Designing a nanobody against a fungal ABM domain protein

The target is an ABM domain-containing protein from fungi. Its binding site combines helices, strands and loops, with both hydrophobic and charged side chains.

Target sequence: MVYTIVVHLYAKDSPTDIEKLKNKLVEASQVYSKDRETIGWHVMQDHQDPRAFTIVERYERESSQKYHLENPYWKTFDPYVMPLLEKPMDLRRFNELDTSITASKDHRHEASHPDPSVSHMYDGAT

Starting nanobody: QLQLVESGGGLVQPGGSLRLSCEASGFTDDDWMYYWYRQAPGKQRELVAFITDDGIIYYADSVKGRFTISRDNAKNTVYLQMNSLRPEDTAIYYCAKSIGSRFYGDTYWGKGTPVTVSS

In silico complex, binder last:
Amino acid sequence: MVYTIVVHLYAKDSPTDIEKLKNKLVEASQVYSKDRETIGWHVMQDHQDPRAFTIVERYERESSQKYHLENPYWKTFDPYVMPLLEKPMDLRRFNELDTSITASKDHRHEASHPDPSVSHMYDGAT
Amino acid sequence: QLQLVESGGGLVQPGGSLRLSCEASGFTDDDWMYYWYRQAPGKQRELVAFITDDGIIYYADSVKGRFTISRDNAKNTVYLQMNSLRPEDTAIYYCAKSIGSRFYGDTYWGKGTPVTVSS
Repeated sequence: MVYTIVVHLYAKDSPTDIEKLKNKLVEASQVYSKDRETIGWHVMQDHQDPRAFTIVERYERESSQKYHLENPYWKTFDPYVMPLLEKPMDLRRFNELDTSITASKDHRHEASHPDPSVSHMYDGAT
Repeated sequence: QLQLVESGGGLVQPGGSLRLSCEASGFTDDDWMYYWYRQAPGKQRELVAFITDDGIIYYADSVKGRFTISRDNAKNTVYLQMNSLRPEDTAIYYCAKSIGSRFYGDTYWGKGTPVTVSS
């Protein structure tokens, strides 16, 4: 089961601190994304509040996080980032729900003969 | 059972000193970071200092030169020596410890020790 961690960071109200945090998060994503059994290590800045950042970390399973924790890069990342924050980070842990589409026939109906030259996201468009 | 217990808080006059202690118990992994945070009434909790297992130390600008963080690995204890205390240092002081390589991931918090700086 994919193990997902979501982290919210809020930078101090300084353009310099915001830019430092942004650049360090980009670097961290490039480093941590290569860790064994790490599906992704994604970083985002809020669409409207430039001080707000979010990290989404996806691991193949809960035990896979150990490879991230063993990466020595944290000894650079953690002390760099902590002084840039106005408040402690908000971290939450999740078991990612399985949304994969098995080669399923049950949620797709063949009640009509769709026109293959017209592609609509949902029935009734147009 | 993972536990952090702070002690050493109290009432002190401006210019006085206090030494806070935080004893960690039940932790079986290598230590990464110990932190001191404080929270004044009606304010956000703020980082005061941290110390890493490699000996990297940070102090907030508001306490630099007055506070000293140290650790005793044999006792699983971290200390905050607070000198030249000011009324604005009045807060509840929290010890925190990160477990694993994520410094925010598995952060454990003590219940806090109150510090009041008043004449």

The structures and binding effects described here are computed predictions, not measurements. Residues are numbered sequentially along each chain, not by an antibody scheme.

At the start, the binder's Tyr35, Leu47, Phe50 and Tyr58 cover a helical patch formed by target Pro79, Met82 and Pro83. Framework residues Tyr37 and Arg45 meet target Pro88, and the CDR3 loop reaches target residues including Glu57, Leu69 and Phe77. Each round changes the running best, initially this design, and is compared with it.

1. What does leucine in place of Tyr58 in the binder's CDR2 do? Prediction: It is harmful, and is dropped. Tyrosine rests against target Pro83, whereas the variant cannot be placed reliably on the target. The aromatic ring may matter, but there are no new contacts to interpret.

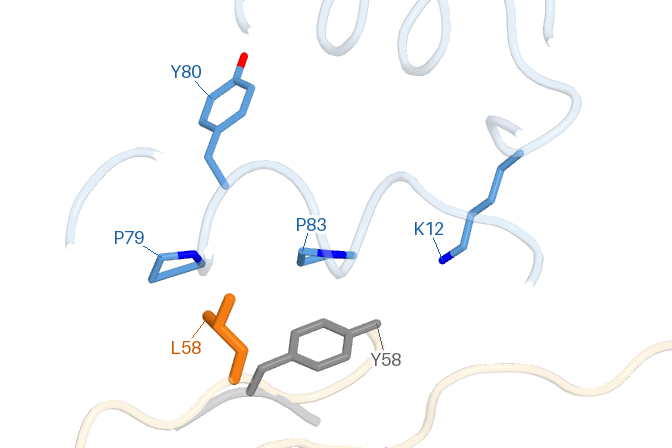
Leucine in place of Tyr58 near target Lys12, Pro79 and Pro83, with the old side chain gray, the new one orange and target residues blue. Here and below, any dashes link polar atoms that lie close in one sampled model; the text follows the consensus of the predictions, so the two can differ.

2. How does glutamate in place of Asp54 in CDR2 fare? Prediction: It is harmless but brings no gain, so the running best stays. Aspartate has no lasting target contact, while the longer glutamate forms a salt bridge with target Lys75. Competition from water may offset that attraction.

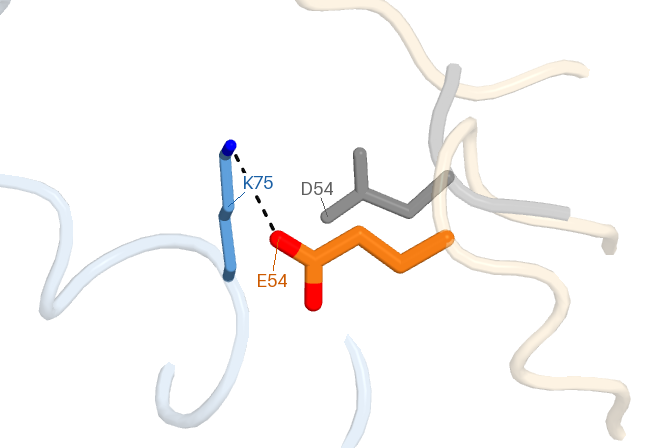
Glutamate in place of Asp54, beside target Lys75.

3. What follows from tyrosine in place of Trp32 in CDR1? Prediction: The variant comes out level and is not kept. The binder's tryptophan lies against target Trp74, which the smaller tyrosine only grazes, suggesting that this aromatic contact contributes little.

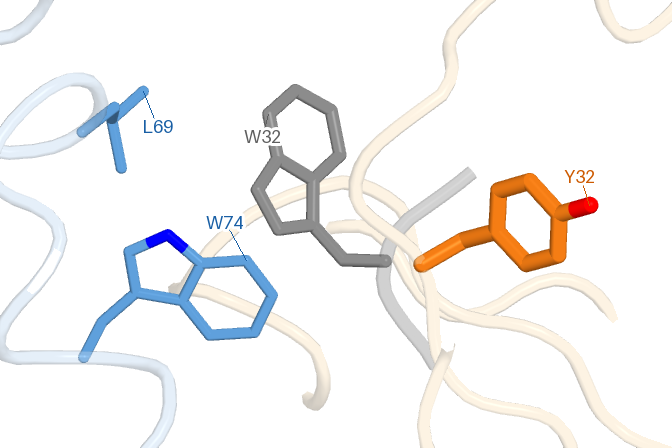
Tyrosine in place of Trp32, with target Leu69 and Trp74.

4. What about methionine in place of the binder's Trp32? Prediction: It is tolerated, without displacing the running best. The flexible side chain only brushes target Trp74, while binder Tyr104 gains a hydrogen bond to target Glu57. These shifts may cancel, or both may be minor.

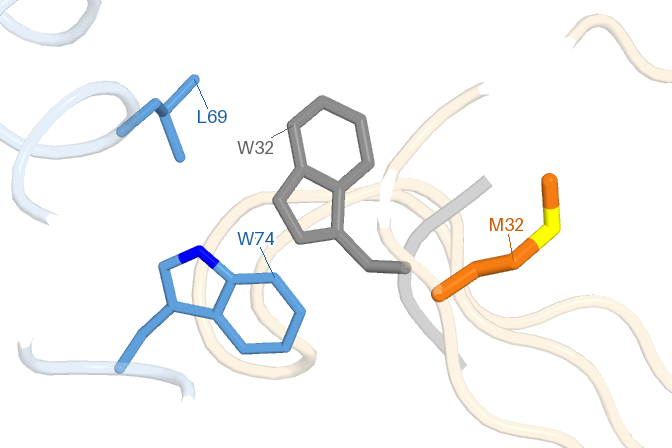
Methionine in place of Trp32, with target Leu69 and Trp74.

5. What does proline in place of Gly100 in CDR3 do? Prediction: It is helpful, and gives the new running best. Glycine has no stable contact, proline just reaches target Leu69, and binder Ser101 loses its packing against target Trp74. The contacts do not explain the gain; proline may stiffen the loop in a useful shape.

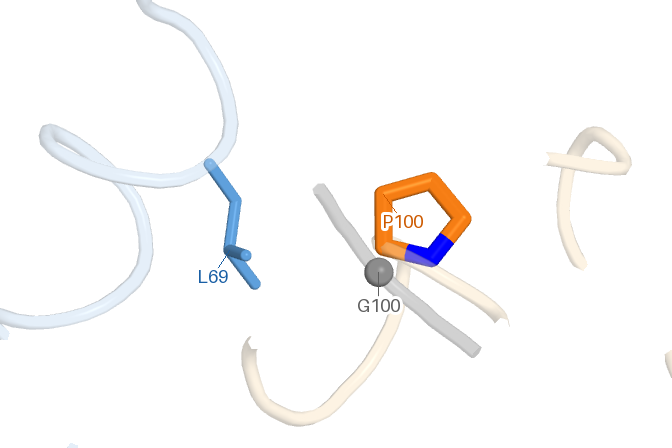
Proline in place of Gly100, near target Leu69.

6. How does proline in place of Tyr34 in CDR1 fare? Prediction: It makes no clear difference and is left out. Neither residue holds a contact with the target. Elsewhere, binder Thr52 settles against target Pro79 while binder Trp32 loses its packing with target Trp74, perhaps an even trade.

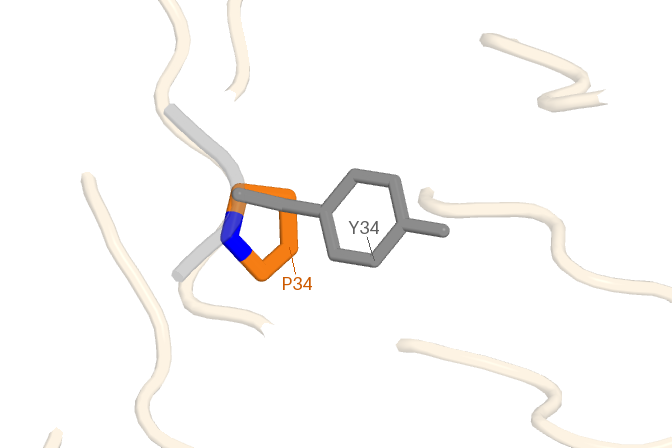
Proline in place of Tyr34, with no target residue close enough to draw.

7. What happens with valine in place of Tyr58 in CDR2? Prediction: The variant comes out behind, so tyrosine stays. Valine keeps the contact with target Pro83 and adds Pro79, and binder Met33 and Thr52 meet target Trp74. However, binder Phe50 loses its hold on Pro83. Together with round 1, this suggests that a branched aliphatic side chain cannot stand in for tyrosine here.

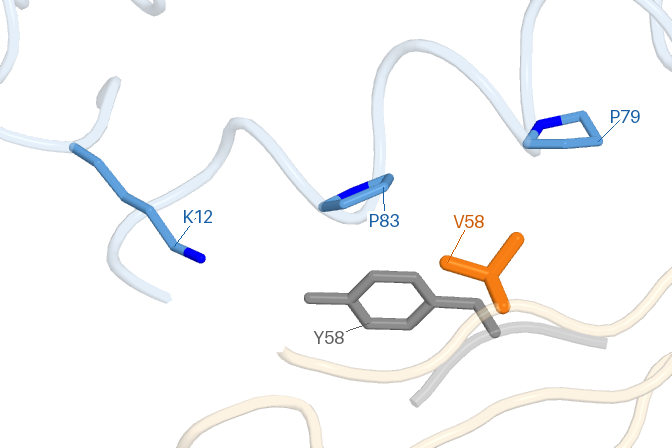
Valine in place of Tyr58, with target Lys12, Pro79 and Pro83.

8. What comes of leucine in place of both Met33 in CDR1 and Phe103 in CDR3? Prediction: The pair is damaging and is discarded. Met33 lightly touches target Asp78 and Pro79; Leu33 brushes only Asp78. Phe103, in the running best, skims target Gln65, Leu69 and Arg93, whereas Leu103 nestles against Asp78, Val81, Met82 and Met89. Closer packing does not explain the loss, and neither change can be blamed alone.

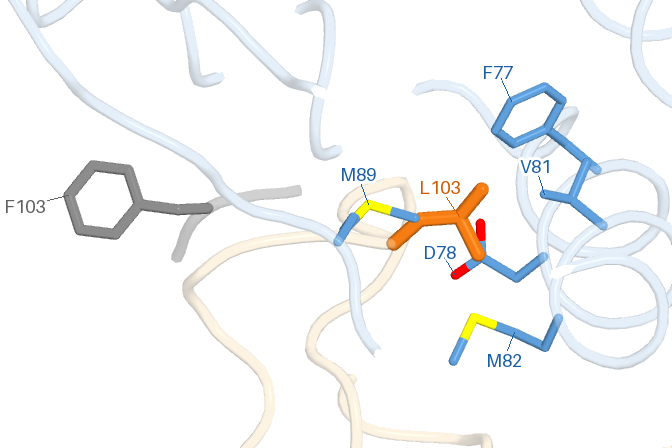
Leucine in place of Phe103 near target Asp78, Val81, Met82 and Met89, with the old binder laid onto the new pose.

9. What does tyrosine in place of Phe103 in CDR3 do? Prediction: It is harmless, and the running best is unchanged. Glancing contacts with target Gln65, Leu69 and Arg93 give way to an equally light one with Ile5. The added hydroxyl appears to find no useful partner.

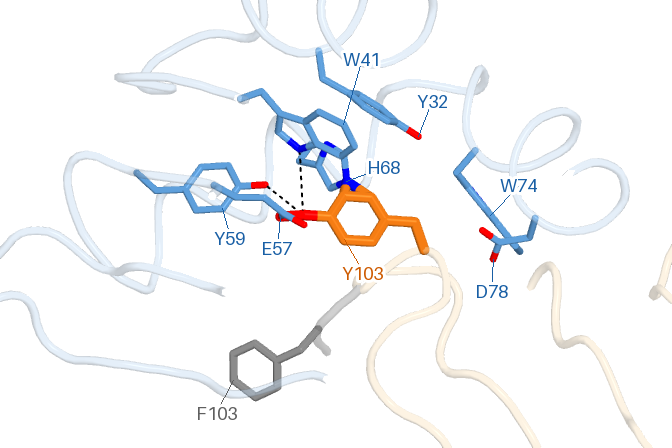
Tyrosine in place of Phe103 near target Tyr32, Trp41, Glu57 and His68, with the old binder laid onto the new pose.

10. How does valine in place of Trp32 in CDR1 fare? Prediction: The variant is about as likely to bind, by the model, and is not adopted. Valine gives up the contact with target Trp74, while binder Tyr58 gains a hydrogen bond to target Lys12. Again, the large ring seems dispensable.

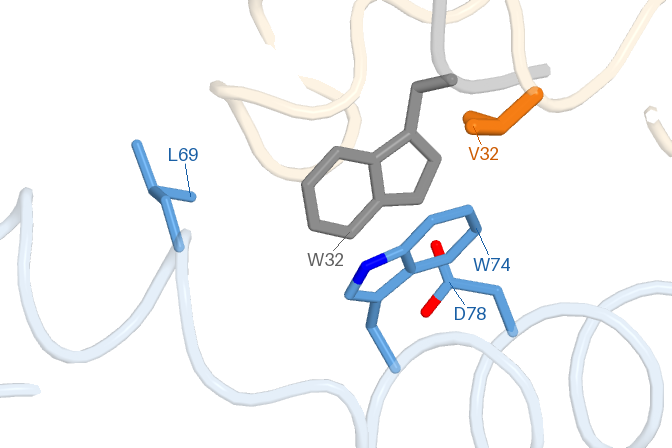
Valine in place of Trp32, with target Leu69, Trp74 and Asp78.

11. What follows from leucine in place of Trp32 and lysine in place of Met33, both in CDR1? Prediction: The pair is harmful and is dropped. Leu32 loses the contact with target Trp74. Lys33 replaces methionine's light touch on target Asp78 and Pro79 with a salt bridge to Asp78, which also accepts a hydrogen bond from binder Tyr35. Since position 32 tolerates other changes, the cost of partly burying lysine's charge is a plausible cause, though not an isolated one.

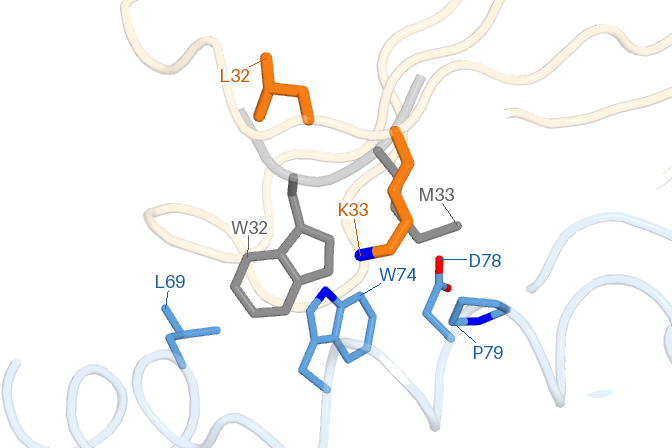
Leucine in place of Trp32 and lysine in place of Met33, with target Leu69, Trp74, Asp78 and Pro79.

12. What about isoleucine in place of Phe50 and arginine in place of Asp53, both in CDR2? Prediction: This is a poorer predicted binder, and neither change is kept. Phenylalanine spans target Pro79, Met82 and Pro83, but isoleucine misses Pro79. Position 53 makes no lasting contact before or after. Reduced coverage may explain the loss, though the charge reversal could contribute.

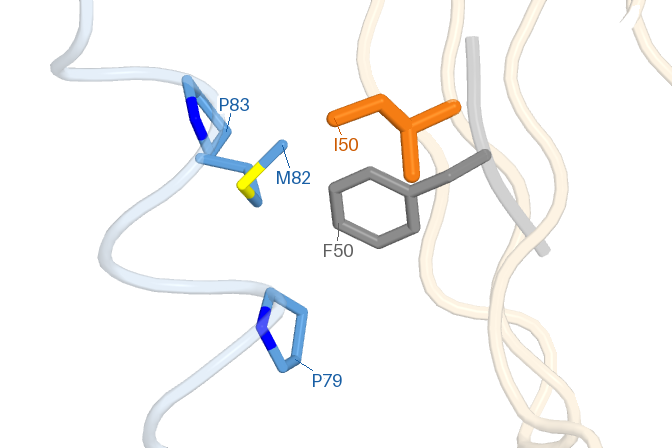
Isoleucine in place of Phe50, with target Pro79, Met82 and Pro83.

13. What does tryptophan in place of Phe50 in CDR2 do? Prediction: It is severely damaging, so phenylalanine stays. The original ring fits against target Pro79, Met82 and Pro83, while the variant has no dependable bound arrangement. Tryptophan may be too bulky for a patch that isoleucine covers incompletely.

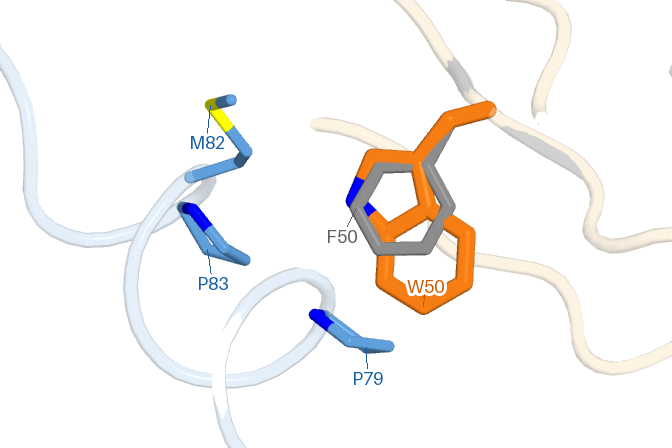
Tryptophan in place of Phe50 near target Pro79, Met82 and Pro83, with the variant laid onto the earlier design's pose.

14. What comes of glycine in place of Arg102 and serine in place of Tyr104, both in CDR3? Prediction: The variant comes out far ahead and becomes the running best. Arg102 only grazes target Gln65 and Leu69, as Tyr104 does target Glu57, Phe77, Asp78 and Leu91. Now the Gly102 backbone hydrogen-bonds to target Asp78. Ser104 hydrogen-bonds to target Glu57 and His68, and makes backbone hydrogen bonds with Gln65 and Arg93. Binder Ser101 gains a backbone hydrogen bond to target His68, binder Tyr58 bonds to target Lys12, and binder Asp31 takes over from Trp32 against target Trp74. Smaller residues probably let the loop sit close enough to pair with these polar groups, but the credit belongs to the changes jointly.

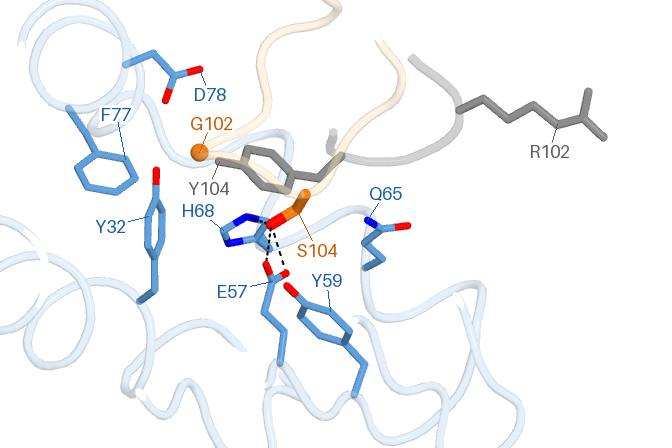
Glycine in place of Arg102 and serine in place of Tyr104, with target Glu57, Gln65, His68 and Asp78.

15. How does leucine in place of Phe103 fare alone in this CDR3? Prediction: It is advantageous and is carried forward. Both side chains lie against target Phe77, Val81 and Met89. Leucine trades packing with target Asp78 and Met82 for contact with Leu9 and a backbone hydrogen bond to Asp78, so it may fit this hydrophobic pocket better. The contrast with round 8 could reflect the remodelled loop or the retention of binder Met33.

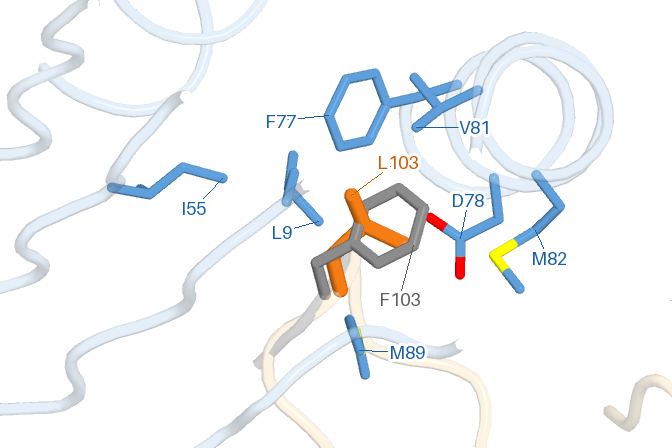
Leucine in place of Phe103, with target Leu9, Phe77, Asp78, Val81 and Met89.

16. What happens with alanine in place of Gly105 in CDR3? Prediction: The variant is less likely to bind, by the model, so glycine stays. Both residues only brush target Met89, Leu91 and Arg93, leaving the loss unexplained by contacts. The loop may need a backbone shape that glycine adopts more easily.

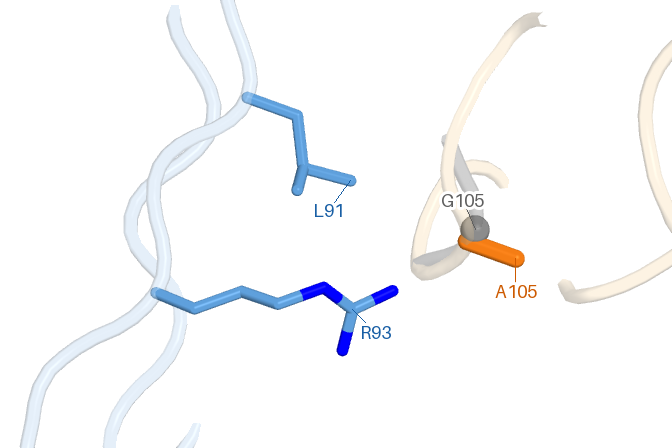
Alanine in place of Gly105, with target Leu91 and Arg93.

The overall best design comes from round 15 and carries Pro100, Gly102, Leu103 and Ser104. It is a far better predicted binder than the start, with a confidently modelled interface.

Final nanobody: QLQLVESGGGLVQPGGSLRLSCEASGFTDDDWMYYWYRQAPGKQRELVAFITDDGIIYYADSVKGRFTISRDNAKNTVYLQMNSLRPEDTAIYYCAKSIPSGLSGDTYWGKGTPVTVSS

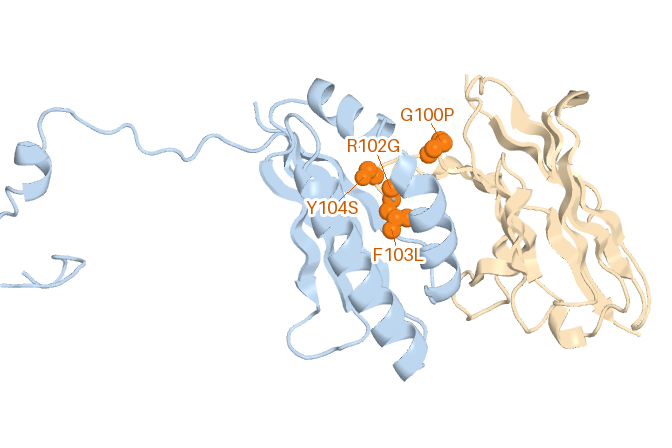
The whole final complex, with the target pale blue, the binder pale orange and side chains that differ from the start as orange spheres.

What does this target want from a binder? In CDR3, the predictions favor proline at 100, glycine at 105, and glycine at 102 together with serine at 104, in a loop that hydrogen-bonds to target Glu57, Gln65, His68, Asp78 and Arg93. In that setting, leucine at 103 suits the pocket lined by target Leu9, Phe77, Val81 and Met89.

They also favor keeping binder Phe50 across target Pro79, Met82 and Pro83, and binder Tyr58 against target Pro83 and Lys12. Met33 is best left alone, though it is changed only in pairs. Framework contacts with target Pro88 persist but are untested, and binder position 32 is permissive. The predictions argue against tryptophan at 50, leucine or valine at 58 and alanine at 105, and against assuming that an added salt bridge will help.